Designing an antibody against an ATP-dependent transcriptional regulator

A phenylalanine in a short loop between helices marks this site on an ATP-dependent transcriptional regulator from Enterobacterales. The binder is an antibody Fv.

Target: MSGQRPSDLFSAKEWNIIFLLLQGFSEKEMAQCLNRTLRTIKFHKTNILQKTHCAHTRDFVLLARRHGWQYFIPPVFLQPGYFIRP

Starting binder: VH: QVQLQQSGPRLVRPSQTLSLTCAISGDSVTNNLVYWSWIRQSPSRGLEWLGRTIYMGRWFNKYAVSVESRITVNPDTSRNQFTLQLNSVTPEDTALYYCARGPVLIVLSQLFQYWGQGTLVTVSS VL: QSALTQPASVSGSPGQSITISCTGTSSDVGFGDFVHWYQQHPDKAPKVLLYEVSKRASGVSSRFSGSKSGNTASLTISGLQAEDQADYHCQSVDDGLLAVFGGGTKLTVL

Predicted complex (target, then binder):
């Protein structure tokens, strides 16, 4: 659900990364999408993996799906006028 | 109702470029909650995902490794459509080509809910 | 990217139950619960039958069910009917979050 974060474990900036990571975006694509440096993206991604004790992105993807985090849309990605599925 | 209408040539010569168009009605190609994809089907290989584009403030493309050196997916916002270009085709590219739309949210797992009608493309001299 | 393995064909008589398998690896089918099934009648585009292993698309009969164990997903059709004669495609997502399809299964209703 948009507007309310599923967990306080991650910052707003980290949730933006999580959303794109779950879309299969590369770190370079995330930097382009969020208008941030590649270094900043790598920093946040490392923190996300560390906070969740994930060795690799695929481990985090599985964890995120167990918690239902794939259904959260950060506010920056919402567009008016189109329906949003579950 | 979302509908995807395909057009393009049915015969392409080897070494040329295959170009197909998918016109969208009932949605916008700039809808950032969906992926716009190309998938092809042959008797020997079945369904094969080729690539997709999505709009998230700008266009982001991803392609299957098997074709990534030859493929381009091009959105056209003014005509509300997207195209497939596949360069340097060979007879192995003979297939039934589909465009498809899938949601970003449902499991983030590349579910293809809406399909075009299909375009059979034959590559031969 | 590897194609998922499906039997090329299966057959059954009306009223029987049949199962179509879809075998991949720990990097796709075994990676998560992202397996989908499409039904395709002759000269028509595929349509979603099941998604996320076992969830039925809108309007799909409860005669269609799905399951997964390890690296193998299964589609089961109970009470087989003539209109079930079609091609059935499984699809997964690999650990790079890209679509991977099976080779397809032709179901014949005898």
């Amino acid at each position: 659900m948009s507007g309310q974060r599923p967990s306080d474990l991650f910052s707003a900036k980290e949730w933006n990364i999580i959303f794109l990571l779950l879309q299969g975006f590369s770190e370079k694509e995330m930097a382009q999408c969020l208008n941030r440096t590649l270094r900043t993206i790598k920093f946040h991604k490392t923190n996300i993996l560390q906070k969740t004790h994930c060795a690799h992105t695929r481990d985090f993807v599985l964890l995120a799906r167990r918690h239902g985090w794939q259904y959260f849309i950060p506010p920056v990605f919402l567009q008016p006028g189109y329906f949003i599925r579950p | 109702q979302v509908q995807l209408q395909q057009s393009g040539p049915r015969l392409v010569r080897p070494s040329q470029t295959l170009s197909l168009t998918c016109a969208i009605s009932g949605d916008s190609v700039t809808n950032n909650l969906v992926y716009w994809s190309w998938i092809r089907q042959s008797p020997s290989r079945g369904l094969e995902w080729l690539g997709r584009t999505i709009y998230m403030g700008r266009w982001f493309n991803k392609y299957a490794v098997s074709v990534e050196s030859r493929i381009t997916v091009n959105p056209d916002t003014s005509r509300n459509q997207f195209t497939l270009q596949l360069n340097s085709v060979t007879p192995e590219d003979t297939a039934l080509y589909y465009c498809a739309r899938g949601p970003v949210l449902i499991v983030l797992s590349q579910l293809f809910q809406y399909w075009g009608q299909g375009t059979l493309v034959t590559v031969s001299s | 990217q590897s194609a998922l393995t499906q039997p090329a064909s299966v057959s059954g008589s009306p009223g029987q139950s049949i199962t179509i398998s879809c075998t991949g690896t720990s990097s796709d089918v075994g990676f998560g619960d992202f397996v989908h099934w499409y039904q395709q009648h002759p000269d028509k585009a595929p349509k979603v039958l099941l998604y996320e292993v076992s969830k039925r698309a809108s309007g799909v009969s409860s005669r269609f069910s799905g399951s997964k164990s390890g690296n193998t997903a299964s589609l089961t059709i109970s009470g087989l009917q003539a209109e079930d004669q079609a091609d059935y495609h499984c699809q997964s997502v690999d650990d790079g979050l890209l679509a991977v399809f099976g080779g397809g299964t032709k179901l014949t209703v005898l």

All structures and binding effects here are calculated, and only experiments could confirm them. Binder residues carry HC or LC for the heavy or light chain, and unprefixed residues belong to the target. Numbering is sequential along each chain. Each candidate is made from, and compared with, the reference: the best design so far.

Problem: What do HC F60M, LC F34Y, LC E52D and LC D95L do?

Solution: Predicted affinity decreases sharply. No reliable pose emerges, so the cause is uncertain. In the reference, HC F60 rests against F25, E29, Q32 and C33, and LC D95 forms a salt bridge with R58 that leucine cannot make.

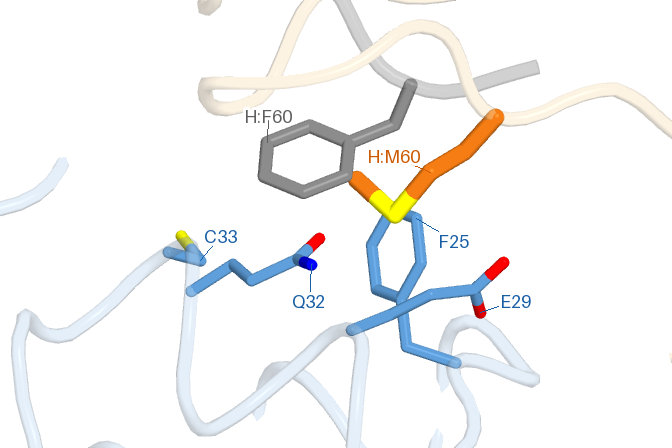
HC F60M, with the old side chain gray, the new one orange, and target F25, E29, Q32 and C33 blue. Only one of the repeated predictions is pictured each time, with dashes for its possible hydrogen bonds; the text counts only contacts that most of the models share.

Problem: How do HC N32D, HC N61T and LC F31I fare?

Solution: The calculation strongly disfavors them and cannot place the binder confidently. HC N32 normally hydrogen-bonds to the F77 backbone, and aspartate lacks its donor group, which may contribute.

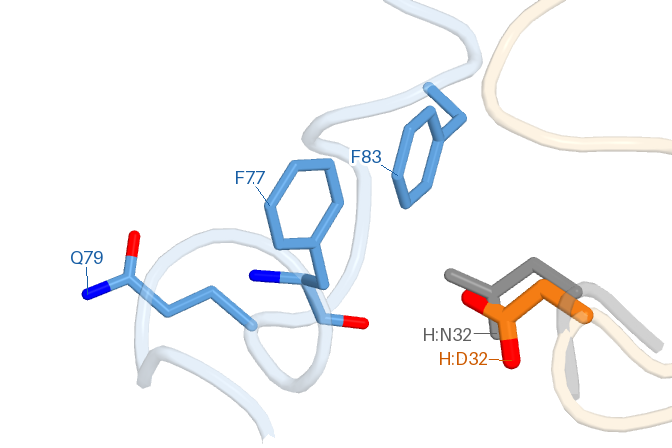
HC N32D beside target F77, Q79 and F83.

Problem: What follows from HC F60M, LC F31I and LC L97W?

Solution: They are predicted to weaken binding. Methionine loses the Q32 contact. Isoleucine only grazes L62, where LC F31 covers R58, V61 and L62. Tryptophan trades L22 for V61, apparently without compensating for the two lost rings.

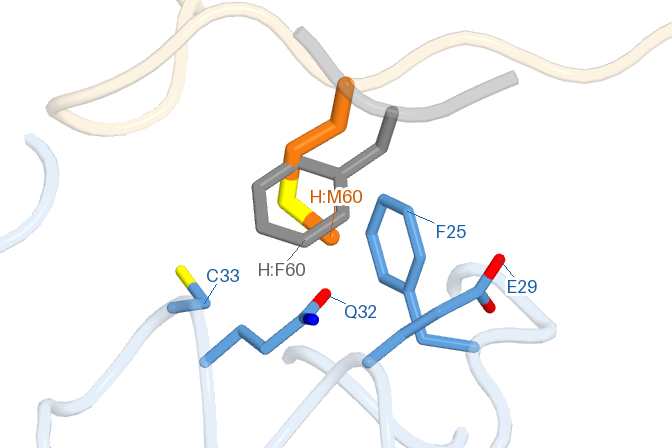
HC F60M against target F25, E29, Q32 and C33.

Problem: What about HC Y35R, HC R52K, HC R58K and HC R101Q?

Solution: The set is computed to be unfavorable. HC K58 gains a hydrogen bond to the Q32 backbone, but both bonds from HC Y35 to Q23 disappear and the binder shifts.

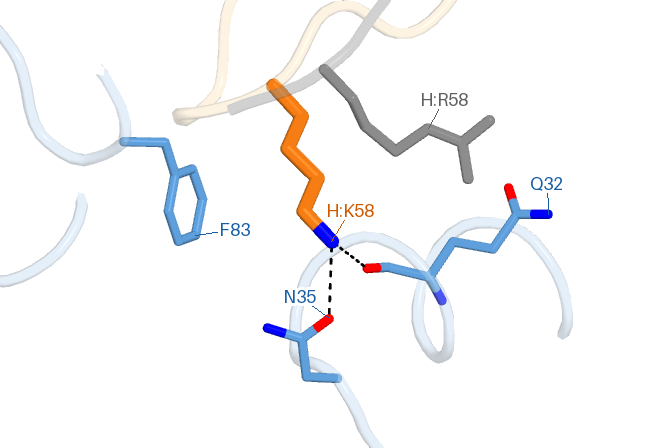
HC R58K near target Q32, N35 and F83.

Problem: How do HC N32I and HC Y35F compare with the reference?

Solution: They are predicted to be harmful. Both remove polar groups from CDR-H1, erasing hydrogen bonds to F77 and Q23. Phenylalanine keeps no steady contact, suggesting that the tyrosine hydroxyl is what engages Q23.

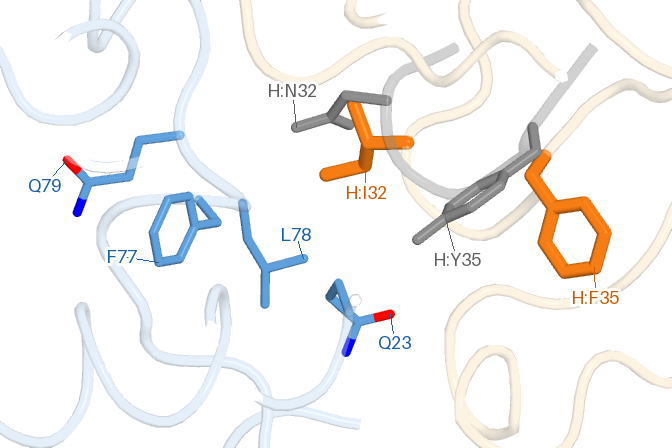
HC N32I and HC Y35F with target Q23, F77, L78 and Q79.

Problem: What happens with HC F60W and HC I106R?

Solution: Predicted affinity decreases greatly, and no dependable pose remains. Tryptophan may be too bulky for the F25 patch, or the new charge may disturb CDR-H3.

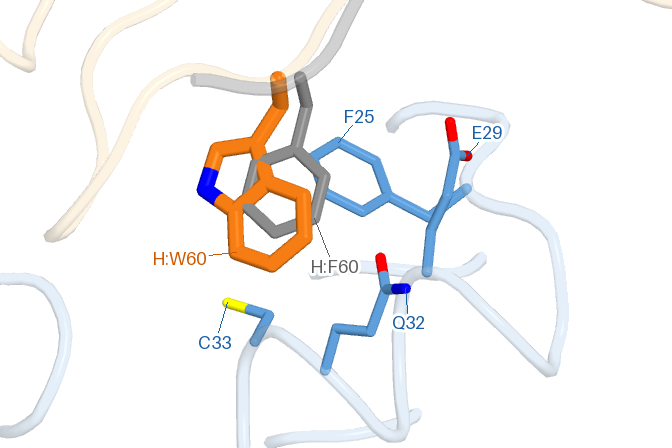
HC F60W overlaid on the reference pose, with target F25, E29, Q32 and C33.

Problem: What is the effect of HC D27L, HC F60H and LC S26Q?

Solution: The calculation disfavors them. The smaller, more polar histidine keeps F25 and C33 but loses E29 and Q32. LC Q26 retains the bond to R58, which uses the binder's backbone.

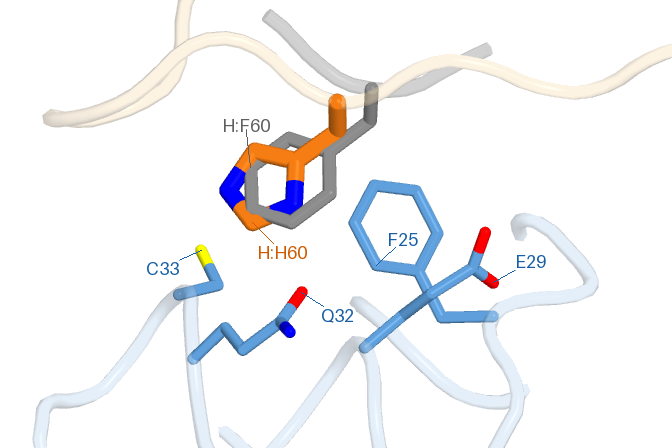
HC F60H beside target F25, E29, Q32 and C33.

Problem: How do HC R52I and LC S26R perform?

Solution: The pair is computed to be unfavorable. LC R26 keeps the backbone bond but brings a positive charge near R58, probably repelling it. HC I52 gives up faint contacts with Q23 and F25.

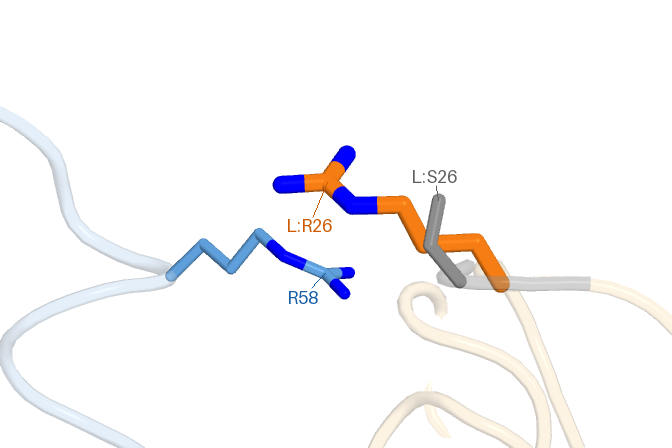
LC S26R near target R58.

Problem: What do HC R58K, HC I106S and HC V107A do?

Solution: Predicted affinity increases, making this the reference. In CDR-H3, HC S106 now meets L22 and HC A107 settles against Q70 and Y71, perhaps because smaller side chains let the loop approach. HC K58 only brushes Q32 and N35, and some CDR-H1 contacts are lost.

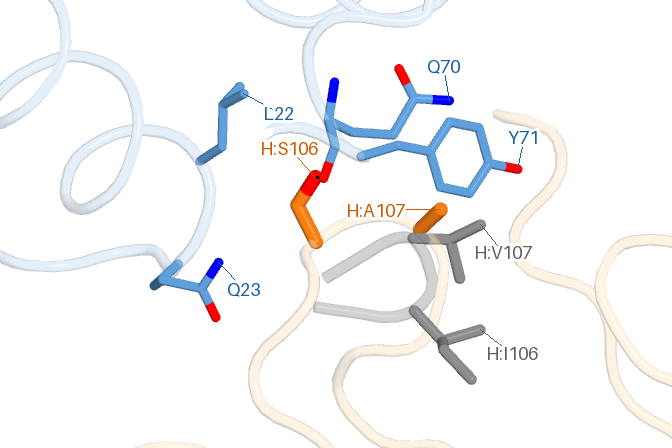
HC I106S and HC V107A with target L22, Q23, Q70 and Y71, the old binder overlaid on the new pose.

Problem: What follows from HC I54L, HC G57D, LC F31L and LC G32K?

Solution: They are predicted to be very harmful, with no trustworthy pose to explain why. Replacing two glycines could strain the loops, and LC K32 would add positive charge near R65.

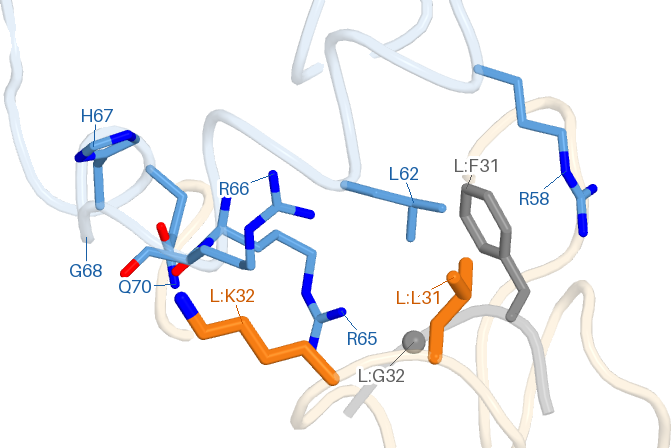
LC F31L and LC G32K overlaid on the reference pose, near target R58, L62 and R65.

Problem: How do HC S106T and LC F31L fare?

Solution: They are predicted to weaken binding. The branched threonine loses serine's contact with L22. Leucine keeps L62 but loses R58 and V61, suggesting that a flat ring spans this helix better.

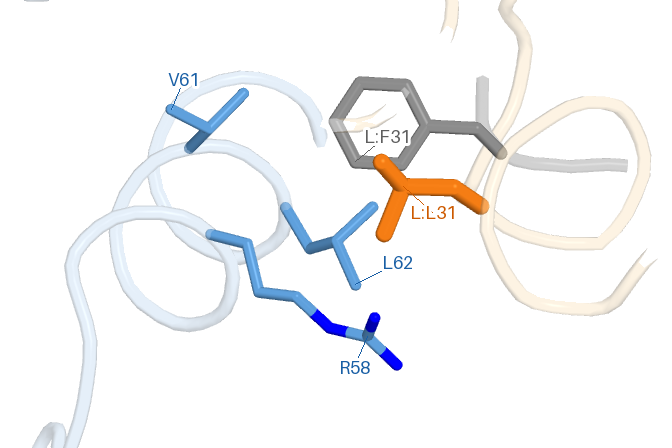
LC F31L against target R58, V61 and L62.

Problem: What happens with HC N32P and HC Y35S?

Solution: Predicted affinity decreases. The hydrogen bonds to F77 and Q23 both vanish. Serine has a hydroxyl, but is presumably too short to deliver it to Q23.

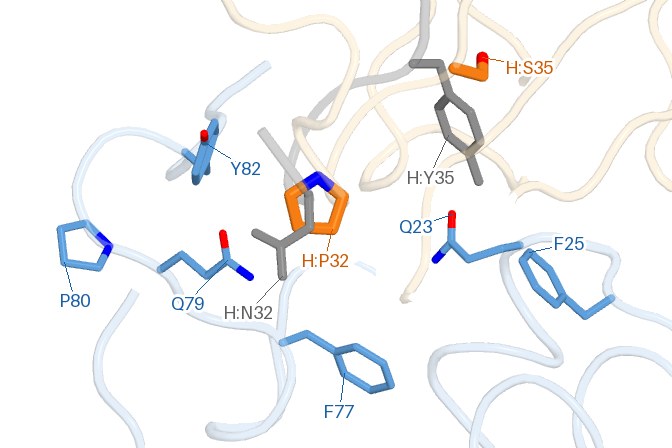
HC N32P and HC Y35S near target Q23, F77 and Q79.

Problem: What about HC L105S and HC L108P?

Solution: The calculation favors them, and this becomes the reference. HC S105 touches Y71 where leucine touches I73, and HC P108 adds contact with V61. HC A107 leaves Q70 and Y71 for Q23, and its backbone bonds to R65. Proline may steady this loop arrangement.

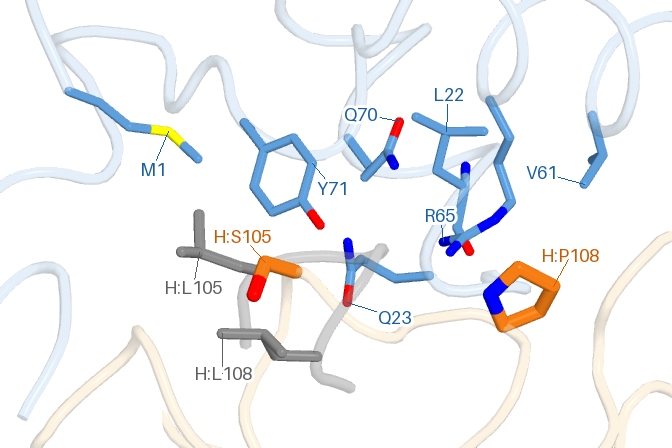
HC L105S and HC L108P with target Q23, V61, R65 and Y71.

Problem: What is the effect of HC F60M, HC A107D, HC Y114N and LC D94K?

Solution: They are computed to be highly unfavorable. Methionine loses E29 and Q32. HC D107 bonds to Y71 but abandons Q23 and R65, and HC P108 leaves V61, so the cost may be shared between two patches.

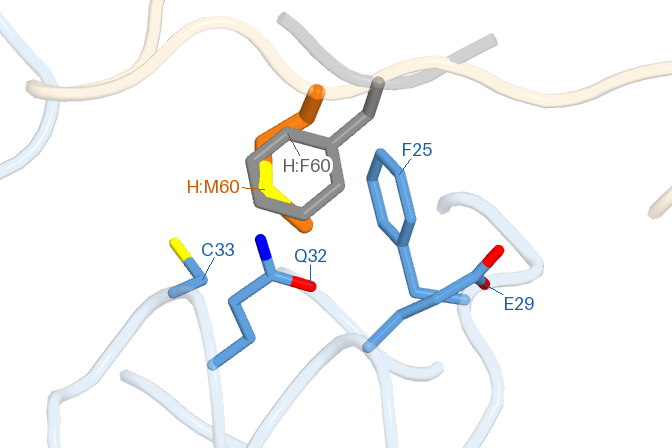
HC F60M with target F25, E29, Q32 and C33.

Problem: How do HC T30S, HC N32G, HC M56L and HC G102A perform?

Solution: They are predicted to be helpful and join the reference. HC S30 gains a backbone bond to Q79, and HC S105 gains one to R65. HC L56 preserves methionine's contacts with F19, F25, C33 and F77, while HC A102 makes no steady contact. Glycine loses the asparagine's bond to F77, so that bond appears dispensable here.

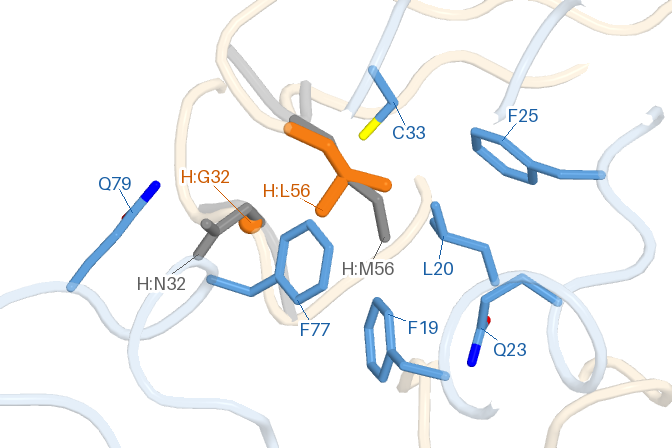
HC M56L and HC N32G near target F19, F25, C33, F77 and Q79.

Problem: What do HC S30N, HC Y55K and HC V104N do?

Solution: Predicted affinity decreases steeply. HC V104 nestles against F19 and Q23 and bonds to Q23 through its backbone, whereas asparagine scarcely reaches either, plausibly because a polar amide suits F19 poorly. The Q79 bond also disappears and the binder moves.

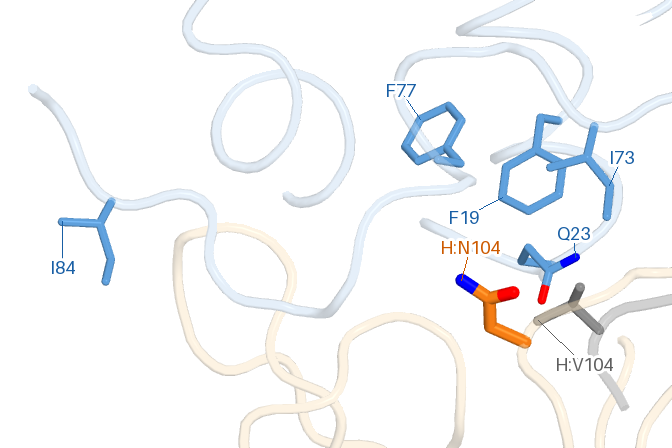
HC V104N beside target F19, Q23 and I73.

The best design carries HC T30S, HC N32G, HC M56L, HC R58K, HC G102A, HC L105S, HC I106S, HC V107A and HC L108P. The calculation strongly favors it over the start.

Final binder: VH: QVQLQQSGPRLVRPSQTLSLTCAISGDSVSNGLVYWSWIRQSPSRGLEWLGRTIYLGKWFNKYAVSVESRITVNPDTSRNQFTLQLNSVTPEDTALYYCARAPVSSAPSQLFQYWGQGTLVTVSS VL: QSALTQPASVSGSPGQSITISCTGTSSDVGFGDFVHWYQQHPDKAPKVLLYEVSKRASGVSSRFSGSKSGNTASLTISGLQAEDQADYHCQSVDDGLLAVFGGGTKLTVL

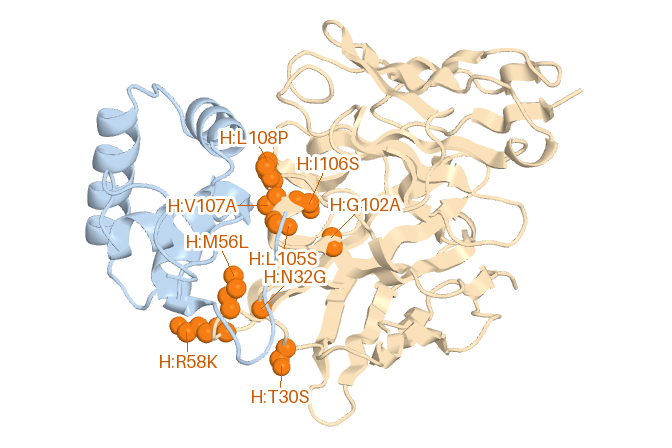
The final complex, with the target pale blue, the binder pale orange and the mutated side chains as orange spheres.

Because mutations always come in groups, preferences at single positions are inferences. The predictions favor nonpolar cover around F19 and F25: phenylalanine at HC 60, leucine or methionine at HC 56, and valine at HC 104. They also favor tyrosine at HC 35 to reach Q23, and phenylalanine at LC 31 against R58 and L62. In the final model, HC L33 covers I73, Y82, F83 and I84, while salt bridges join HC K62 to E29 and LC E52 to R65.

In CDR-H3, the predictions favor small residues at HC 105 to 107, whose backbone bonds to R65, followed by proline against V61. They disfavor candidates that replace the aromatics at HC 35, HC 60 or LC 31, make HC 104 polar, put charges at HC 106 or 107, or add positive charge beside target R58 and R65.